Binder design against a DUF1064 domain-containing protein

The target was a bacterial DUF1064 domain-containing protein, and the binder was a minibinder of 64 residues. The chosen site poses a mixed chemical problem. Its strands offer a greasy surface of leucine, valine, methionine and phenylalanine, interrupted by a serine, a glycine and basic side chains, while a neighbouring segment carries glutamates beside aromatic rings. A binder must therefore bury hydrophobic surface while also answering scattered charges and polar groups.

Target sequence: MRIRKGKARARRVPGTMNKTEQAYNEVLQTRLEAGELLSVKFEPMKLRLADRTFYEPDFLVVLSNGEMEFHEVKGRPGQGPGGWMDDARVKIKVAAKEYWEYHFVGVSKLPRDGGWKVERF

Starting binder sequence: MKEYEFAGNYVYQLPDGTWYLSKKPLSEFRPGDKRIELDPDQAEDLVEFFKEEKEKREKEKENQ

Modelled complex:
């Protein structure tokens, strides 16, 4: 079970990837092995979008040239409330405008091992 | 003041205790520049990440 930091602690424990995040992590690991990426970090940070509004990207991806990308793995239709993808798309678009020095990428797994739909914002 | 660098990206702490992620070192920061304020627990995690990744890169250079 994940231990959430919010008071005095003995150690930090990162969250567990769901199946879709694990599948995308495998894609990222292949790019690491190929030398396209320097590093990948799951659950890197919260980004403030507005007062009391935050965006939590799934992955920080550091390219071989040192550029940083924030990648969001989107659920498929039928994965609970995440089915309202327009609201999620709004947050990543706002983040991309506010944090223009970084790159923002949304990915969705296509059915039947069809790969990934990739959107750059 | 503490500052950690990896791949041209910087994490540092100001005297008031606030942590930031920036594309510039603190010495080059100018009024109006943007930087990402970090929660203390996320800053600690990101600092450890930067240190580990920088060590890995240095080790790879030694083996070339």

All structures and outcomes described here came from a structure prediction model, and none has been tested at the bench.

In the starting model, the binder's first helix lay over the target's Leu38, Ser39, Lys41, Met45 and Met68. Phe6, on the binder's first strand, covered the target's Leu38, Ser39 and Val62. The binder's Ile36 sat among the target's Met45, Leu47, Tyr99 and Tyr102, while its Lys23 and Lys34 formed salt bridges with the target's Glu67 and Glu98. Each design below was compared with the running best, which at first was this starting binder.

The first design carried two mutations, methionine in place of Lys23 and lysine in place of Glu53. Checked in silico, it looked like a steep downgrade, and the starting binder remained the running best. Lys23 had paired with the target's Glu67 and lain against Tyr102; Glu53, on the helix, had hydrogen-bonded to the target's Ser39. With both changed, the model settled on no reliable placement for either new side chain. Methionine cannot replace the charge of Lys23, which may have contributed, but the two effects cannot be separated.

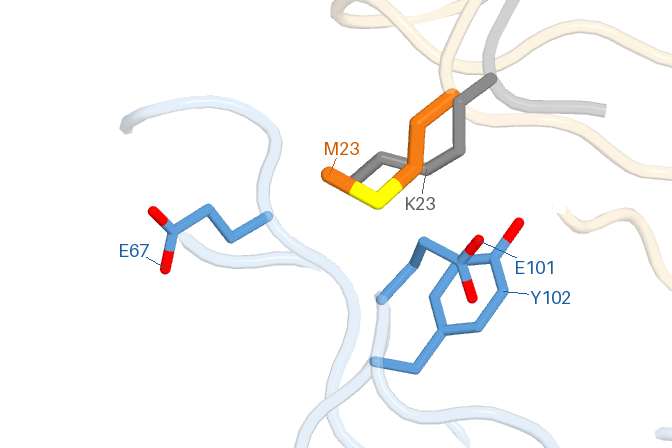
Close-up of methionine in place of Lys23, with the old side chain in gray, the new one in orange, and the target's Glu67, Glu101 and Tyr102 in blue. Only one of the repeated predictions is pictured each time, with dashes for its possible hydrogen bonds; the text counts only contacts that most of the models share.

The second design combined tyrosine in place of Asn9, phenylalanine in place of Leu21 and serine in place of Lys34. In this model, the mutations appeared to leave the binder no better or worse at binding the target, and the running best was kept. Asn9 had hydrogen-bonded to the backbone of the target's Gly66 and rested on Met68; Tyr9 kept both contacts and added a hydrogen bond to the backbone of Met68. Phe21 reached the target's Met68 and Tyr102 as well as Met45. Ser34, however, exchanged the salt bridge with Glu98 for a hydrogen bond to Glu101, and the binder's Phe6, Phe49 and Phe50 each lost a contact. The gains and losses may simply have offset one another.

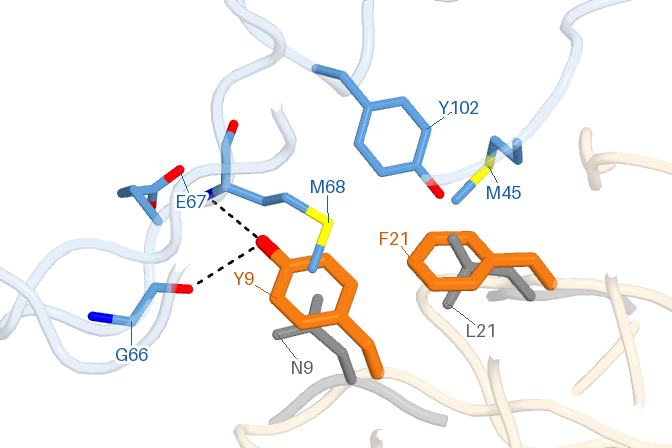
Close-up of tyrosine in place of Asn9 and phenylalanine in place of Leu21, with the target's Met45, Gly66, Glu67, Met68 and Tyr102.

Next came tyrosine in place of Phe6 together with alanine in place of Leu26. Set against the running best, this variant was predicted to bind tighter, and it became the new running best. Tyr6 kept its contact with the target's Val62 and gained a hydrogen bond to Ser39, though it no longer lay against Leu38. Position 26, in a loop, had no steady target contact before or after. Tyrosine, both aromatic and polar, plausibly suits a spot where a serine adjoins a valine, but the design did not test it apart from the alanine.

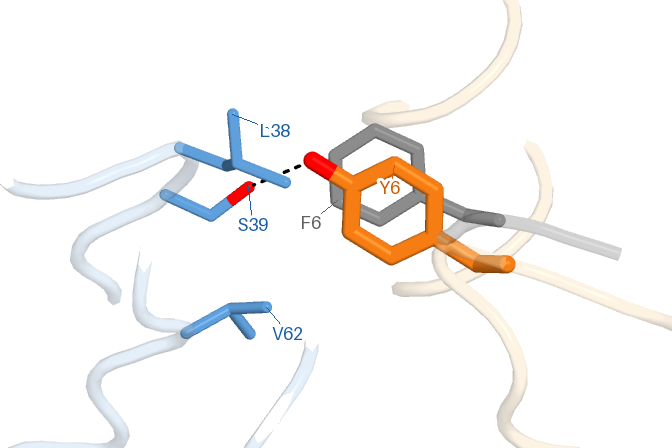
Close-up of tyrosine in place of Phe6, with the target's Leu38, Ser39 and Val62.

The following design placed glutamate at Asp45 and leucine at Phe49, both on the first helix. Checked in silico, the pair looked like a wash, and neither mutation was kept. Asp45 had only grazed the target in the running best, whereas Glu45 formed a salt bridge with the target's Lys41. Phe49 had covered the target's Ser39, Lys41, Leu60 and Val62; Leu49 covered Leu38, Ser39 and Val62. The binder also shifted, losing Tyr6's hydrogen bond to Ser39 and Lys23's salt bridge with Glu67. The new charge pair may have been offset by those lost polar contacts.

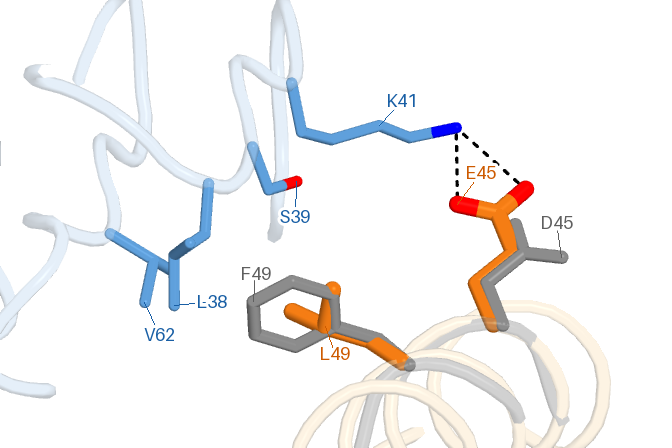
Close-up of leucine in place of Phe49 and glutamate in place of Asp45, with the old binder laid onto the new pose and the target's Leu38, Ser39, Lys41 and Val62.

Leucine in place of Gln42 was then tried alone. In this model, the mutation appeared to leave the binder far worse at binding the target, so Gln42 stayed. Gln42 had lain against the target's Met45 and hydrogen-bonded to the backbone of Lys46. Leu42 moved to Lys41 and Pro44, and the shifted pose also lost the contacts of Tyr6 with Ser39 and of Lys23 with Glu67. Leucine cannot make the lost hydrogen bond, though that alone hardly accounts for so large a drop.

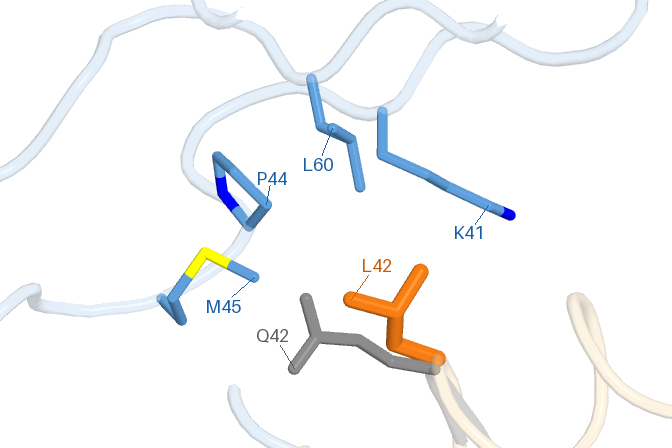
Close-up of leucine in place of Gln42, with the old binder laid onto the new pose and the target's Lys41, Pro44, Met45 and Leu60.

Leucine in place of Phe49 was next tested by itself. Against the running best, the variant was predicted to bind about the same, and Phe49 was retained. Leu49 kept the target's Ser39 and Val62 but gave up Lys41 and Leu60. The binder's Glu53 gained contact with Leu38, while the hydrogen bond from Tyr6 to Ser39 and the salt bridge from Lys23 to Glu67 disappeared. A smaller hydrophobic side chain apparently still served the greasy part of this patch.

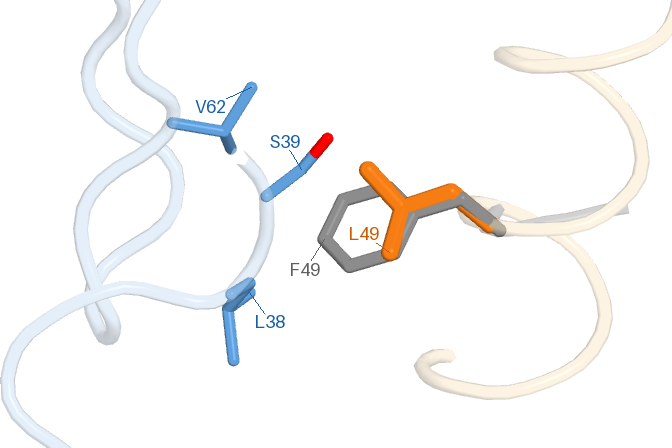
Close-up of leucine in place of Phe49, with the old binder laid onto the new pose and the target's Leu38, Ser39 and Val62.

Three helix mutations followed: asparagine in place of Asp41, leucine in place of Gln42 and proline in place of Glu53. Checked in silico, the combination looked like a severe downgrade and was set aside. Position 41 had no steady target contact either way. Leu42 again lay on the target's Lys41 and Pro44, and Pro53 lost Glu53's contacts with Ser39. Tyr6 found new partners in Leu38, Gly66 and the backbone of Ser64. Proline generally disrupts the interior of a helix, a likely contributor, but Leu42 had already scored poorly alone.

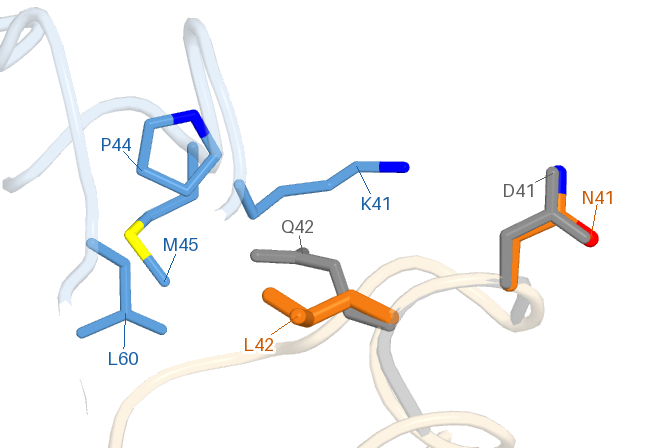
Close-up of leucine in place of Gln42 and asparagine in place of Asp41, with the old binder laid onto the new pose and the target's Lys41, Pro44, Met45 and Leu60.

Leucine in place of Pro40, near the start of the same helix, was a single mutation. In this model, it appeared to leave the binder better at binding the target, and it was adopted into the running best. Neither side chain had a steady target contact, and the only listed change was the loss of packing between the binder's Lys34 and the target's Trp100. The contacts therefore do not explain the gain. Leucine is more compatible with helices than proline, so the benefit may lie within the binder itself.

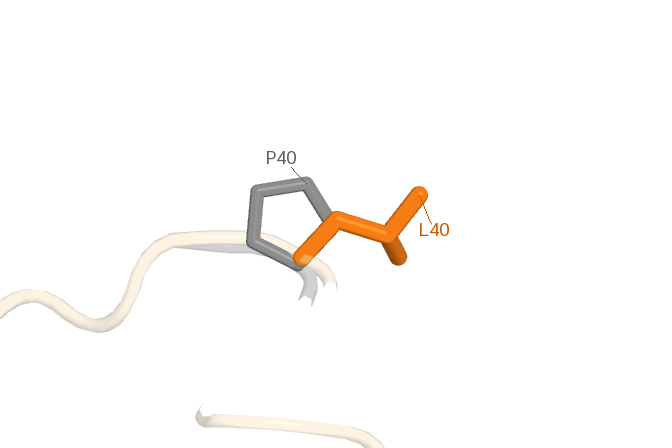
Close-up of leucine in place of Pro40, with the old binder laid onto the new pose and no target residue close enough to be drawn.

Glutamate in place of Asp39 was then paired with leucine in place of Gln42. Relative to the running best, this variant was predicted to bind far more weakly, and both mutations were dropped. Glu39 acquired a salt bridge with the target's Arg48, and Leu42 touched Met45, Leu47 and Tyr99 where Gln42 had touched only Met45. The shifted pose lost Tyr6's hydrogen bond to Ser39. On paper the two new side chains gained contacts, so the interface does not account for the size of the drop.

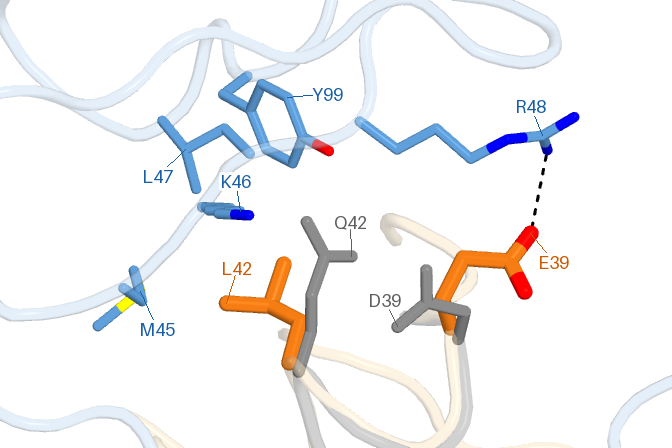
Close-up of leucine in place of Gln42 and glutamate in place of Asp39, with the old binder laid onto the new pose and the target's Met45, Lys46, Leu47, Arg48 and Tyr99.

The next design introduced three tyrosines, in place of Leu38, Glu44 and Lys51 of the binder. Checked in silico, it looked like a marked downgrade, leaving the running best unchanged. Tyr38 kept its predecessor's contact with the target's Met45, Tyr44 reached Met1 and Arg4, and Tyr51 only grazed Met1. Meanwhile Tyr6 lost its hydrogen bond to Ser39, and Asp45 its salt bridge with Lys41. The new peripheral contacts perhaps did not repay those polar losses; no single tyrosine can be blamed.

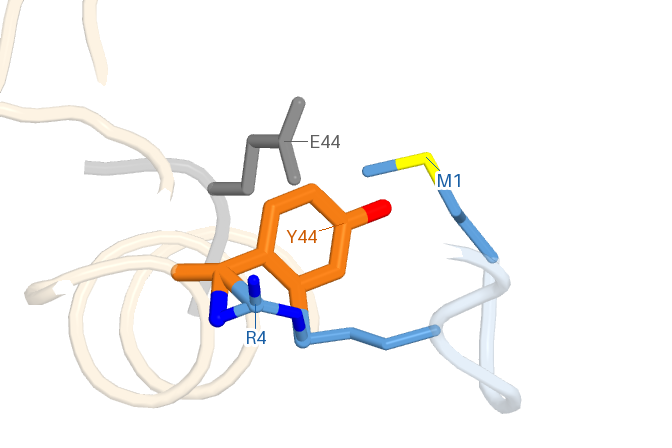
Close-up of tyrosine in place of Glu44, with the old binder laid onto the new pose and the target's Met1 and Arg4.

Leucine in place of Tyr6 and phenylalanine in place of Ile36 were tested together. In this model, they appeared to leave the binder far worse at binding the target, and neither was kept. Leu6 merely brushed the target's Ser39, losing both the hydrogen bond and the contact with Val62. Phe36 stayed near Tyr99 and Tyr102 but gave up Met45 and Leu47. Leucine's inability to hydrogen-bond may have mattered, although the change at position 36 confounds the comparison.

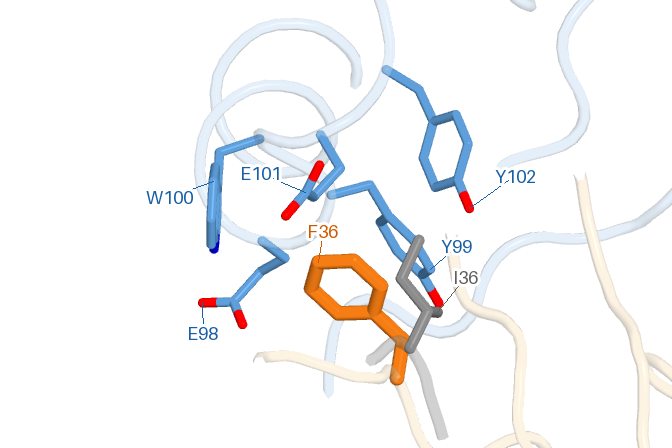
Close-up of phenylalanine in place of Ile36, with the old binder laid onto the new pose and the target's Glu98, Tyr99, Trp100, Glu101 and Tyr102.

Aspartate then replaced Ile36, alongside arginine in place of Glu52. Against the running best, the variant was predicted to bind more weakly, and Ile36 and Glu52 were restored. Asp36 hydrogen-bonded to the backbone of the target's Trp100 and Glu101, but lost Met45, Leu47 and Tyr102. Arg52 came close to Lys41, a like charge, and Lys34's salt bridge with Glu98 was lost. A charged side chain is a poor substitute for isoleucine on a greasy surface, which probably contributed.

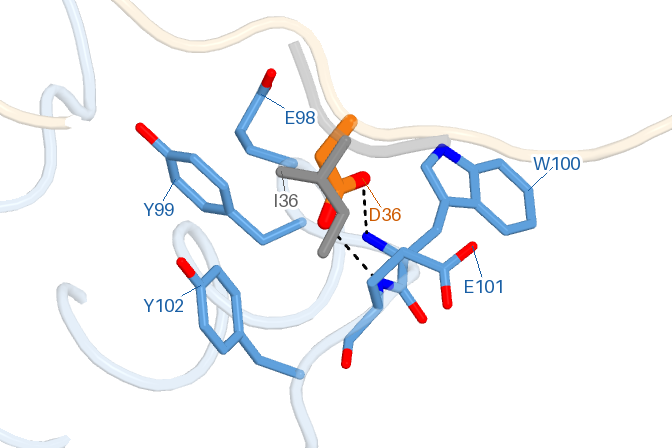
Close-up of aspartate in place of Ile36, with the old binder laid onto the new pose and the target's Glu98, Tyr99, Trp100, Glu101 and Tyr102.

Another triple design had arginine in place of Tyr6, alanine in place of Glu44 and tyrosine in place of Lys51. Checked in silico, it looked like a heavy downgrade, and the running best stood. None of the three new side chains could be placed with confidence, so there are no new contacts to interpret. Arginine's charge may be ill suited to the neighbourhood of the target's Val62, but this remains a guess.

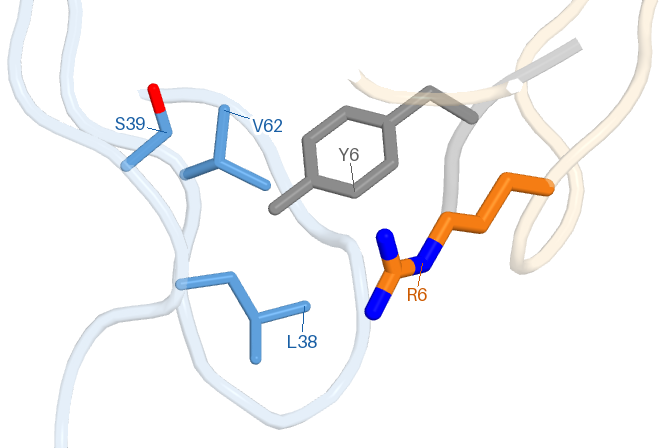
Close-up of arginine in place of Tyr6, with the target's Leu38, Ser39 and Val62.

Leucine in place of Tyr6 returned, now with alanine in place of Asp45. In this model, the pair appeared to leave the binder far worse at binding the target, and both mutations were rejected. Leu6 had no steady target contact, and Ala45 lost the salt bridge with the target's Lys41 along with the contact with Arg12. Lys23 also lost its salt bridge with Glu67. Alanine has no charge to offer the lysine, a plausible part of the deficit.

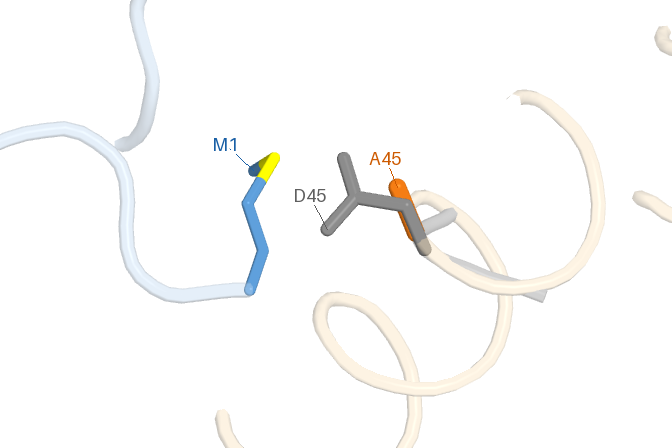
Close-up of alanine in place of Asp45, with the old binder laid onto the new pose and the target's Met1.

Asparagine in place of Tyr6 was combined with isoleucine in place of Phe49. Set beside the running best, the variant was predicted to bind much more weakly, and it was discarded. Asn6 barely met the target's Leu38, and Ile49 kept Ser39 but not Lys41. Elsewhere, the binder's Phe50 lost Met68 and its Glu53 lost the hydrogen bond to Ser39. Asparagine is polar but lacks tyrosine's large aromatic surface, which may explain part of the loss.

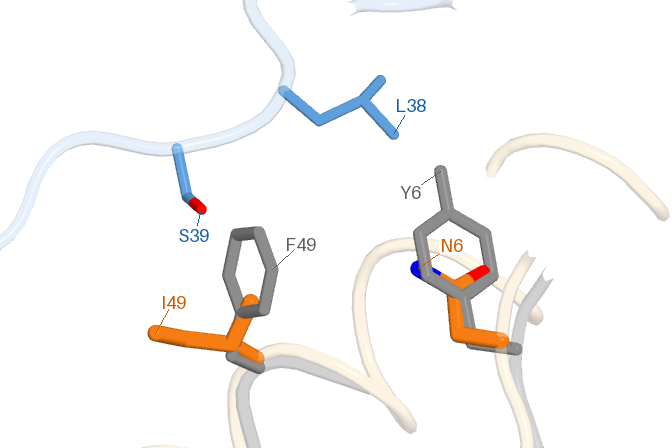
Close-up of isoleucine in place of Phe49 and asparagine in place of Tyr6, with the old binder laid onto the new pose and the target's Leu38 and Ser39.

Glutamate in place of Asp39, leucine in place of Gln42 and leucine in place of Phe49 were then brought together. Checked in silico, the trio looked like a binder upgrade and became the running best. Leu42 lay on the target's Lys41 and Pro44, Leu49 on Leu38 and Val62, and Glu39 touched nothing steadily. Tyr6 exchanged its hydrogen bond with Ser39 for one to the backbone of Ser64, and added Leu38 and Gly66. The first two mutations had fared badly together on this same background, so Leu49 made the difference here, perhaps because its smaller size let the helix settle differently.

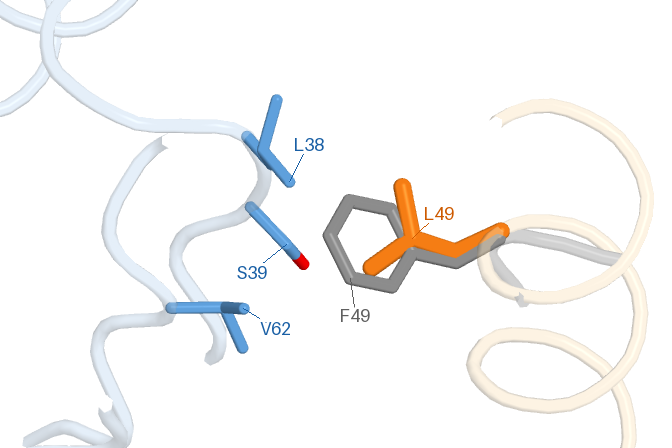
Close-up of leucine in place of Phe49, with the old binder laid onto the new pose and the target's Leu38, Ser39 and Val62.

Glutamine in place of Phe50 was a single mutation on this new background. In this model, it appeared to leave the binder worse at binding the target, and Phe50 was kept. Phe50 had lain on the target's Met68; Gln50 had no steady contact at all. The loss is consistent with a polar side chain being a poor match for methionine.

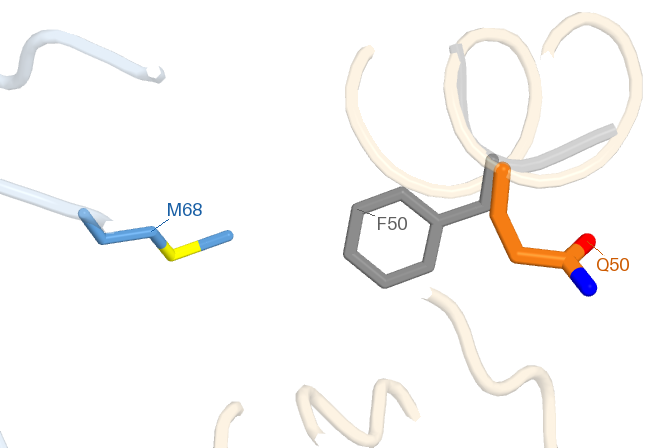
Close-up of glutamine in place of Phe50, with the target's Met68.

The overall best was therefore the design with Tyr6, Ala26, Glu39, Leu40, Leu42 and Leu49, predicted to be far better than the starting binder.

Final binder sequence: MKEYEYAGNYVYQLPDGTWYLSKKPASEFRPGDKRIELELDLAEDLVELFKEEKEKREKEKENQ

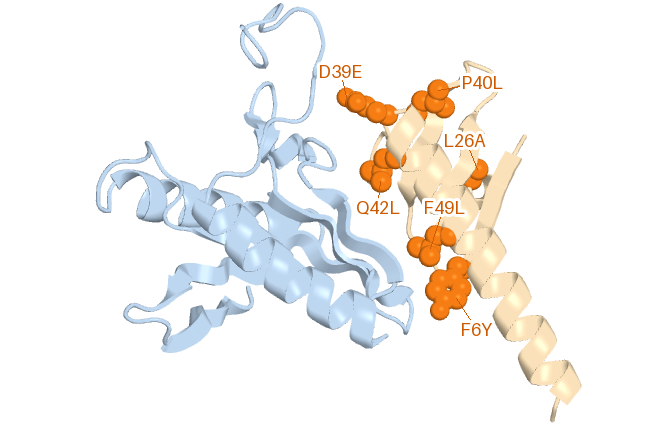
The whole final complex, with the target in pale blue, the binder in pale orange, and the side chains that differ from the start shown as orange spheres.

Taken together, the predictions favor a binder that matches this target's greasy strands with hydrophobic side chains and keeps polar groups where they have partners. Position 6 favors tyrosine, which can touch Val62 or Leu38 and hydrogen-bond nearby; leucine, arginine and asparagine all appeared in much weaker designs, though always with other mutations. Position 50 wants an aromatic side chain against Met68, and glutamine there is best avoided. Isoleucine at position 36 fills the space between Met45, Leu47, Phe70 and the tyrosines at 99 and 102; phenylalanine and aspartate fared worse there, again in combinations.

Positions 42 and 49 should be chosen together: leucine at 42 was predicted to be costly beside Phe49 but was accepted beside Leu49. Around the rim, an acidic residue at 45 suits the target's Lys41, and lysines at 23 and 34 suit its glutamates, although serine at 34 was tolerated in one mixed design. Glu53 is worth keeping, since lysine and proline there appeared only in poor designs, while Asn9 supplies a hydrogen bond to the backbone of Gly66. Finally, the gain from Leu40 is a reminder that a position without target contact can still matter, and that added contacts alone do not guarantee a better predicted binder.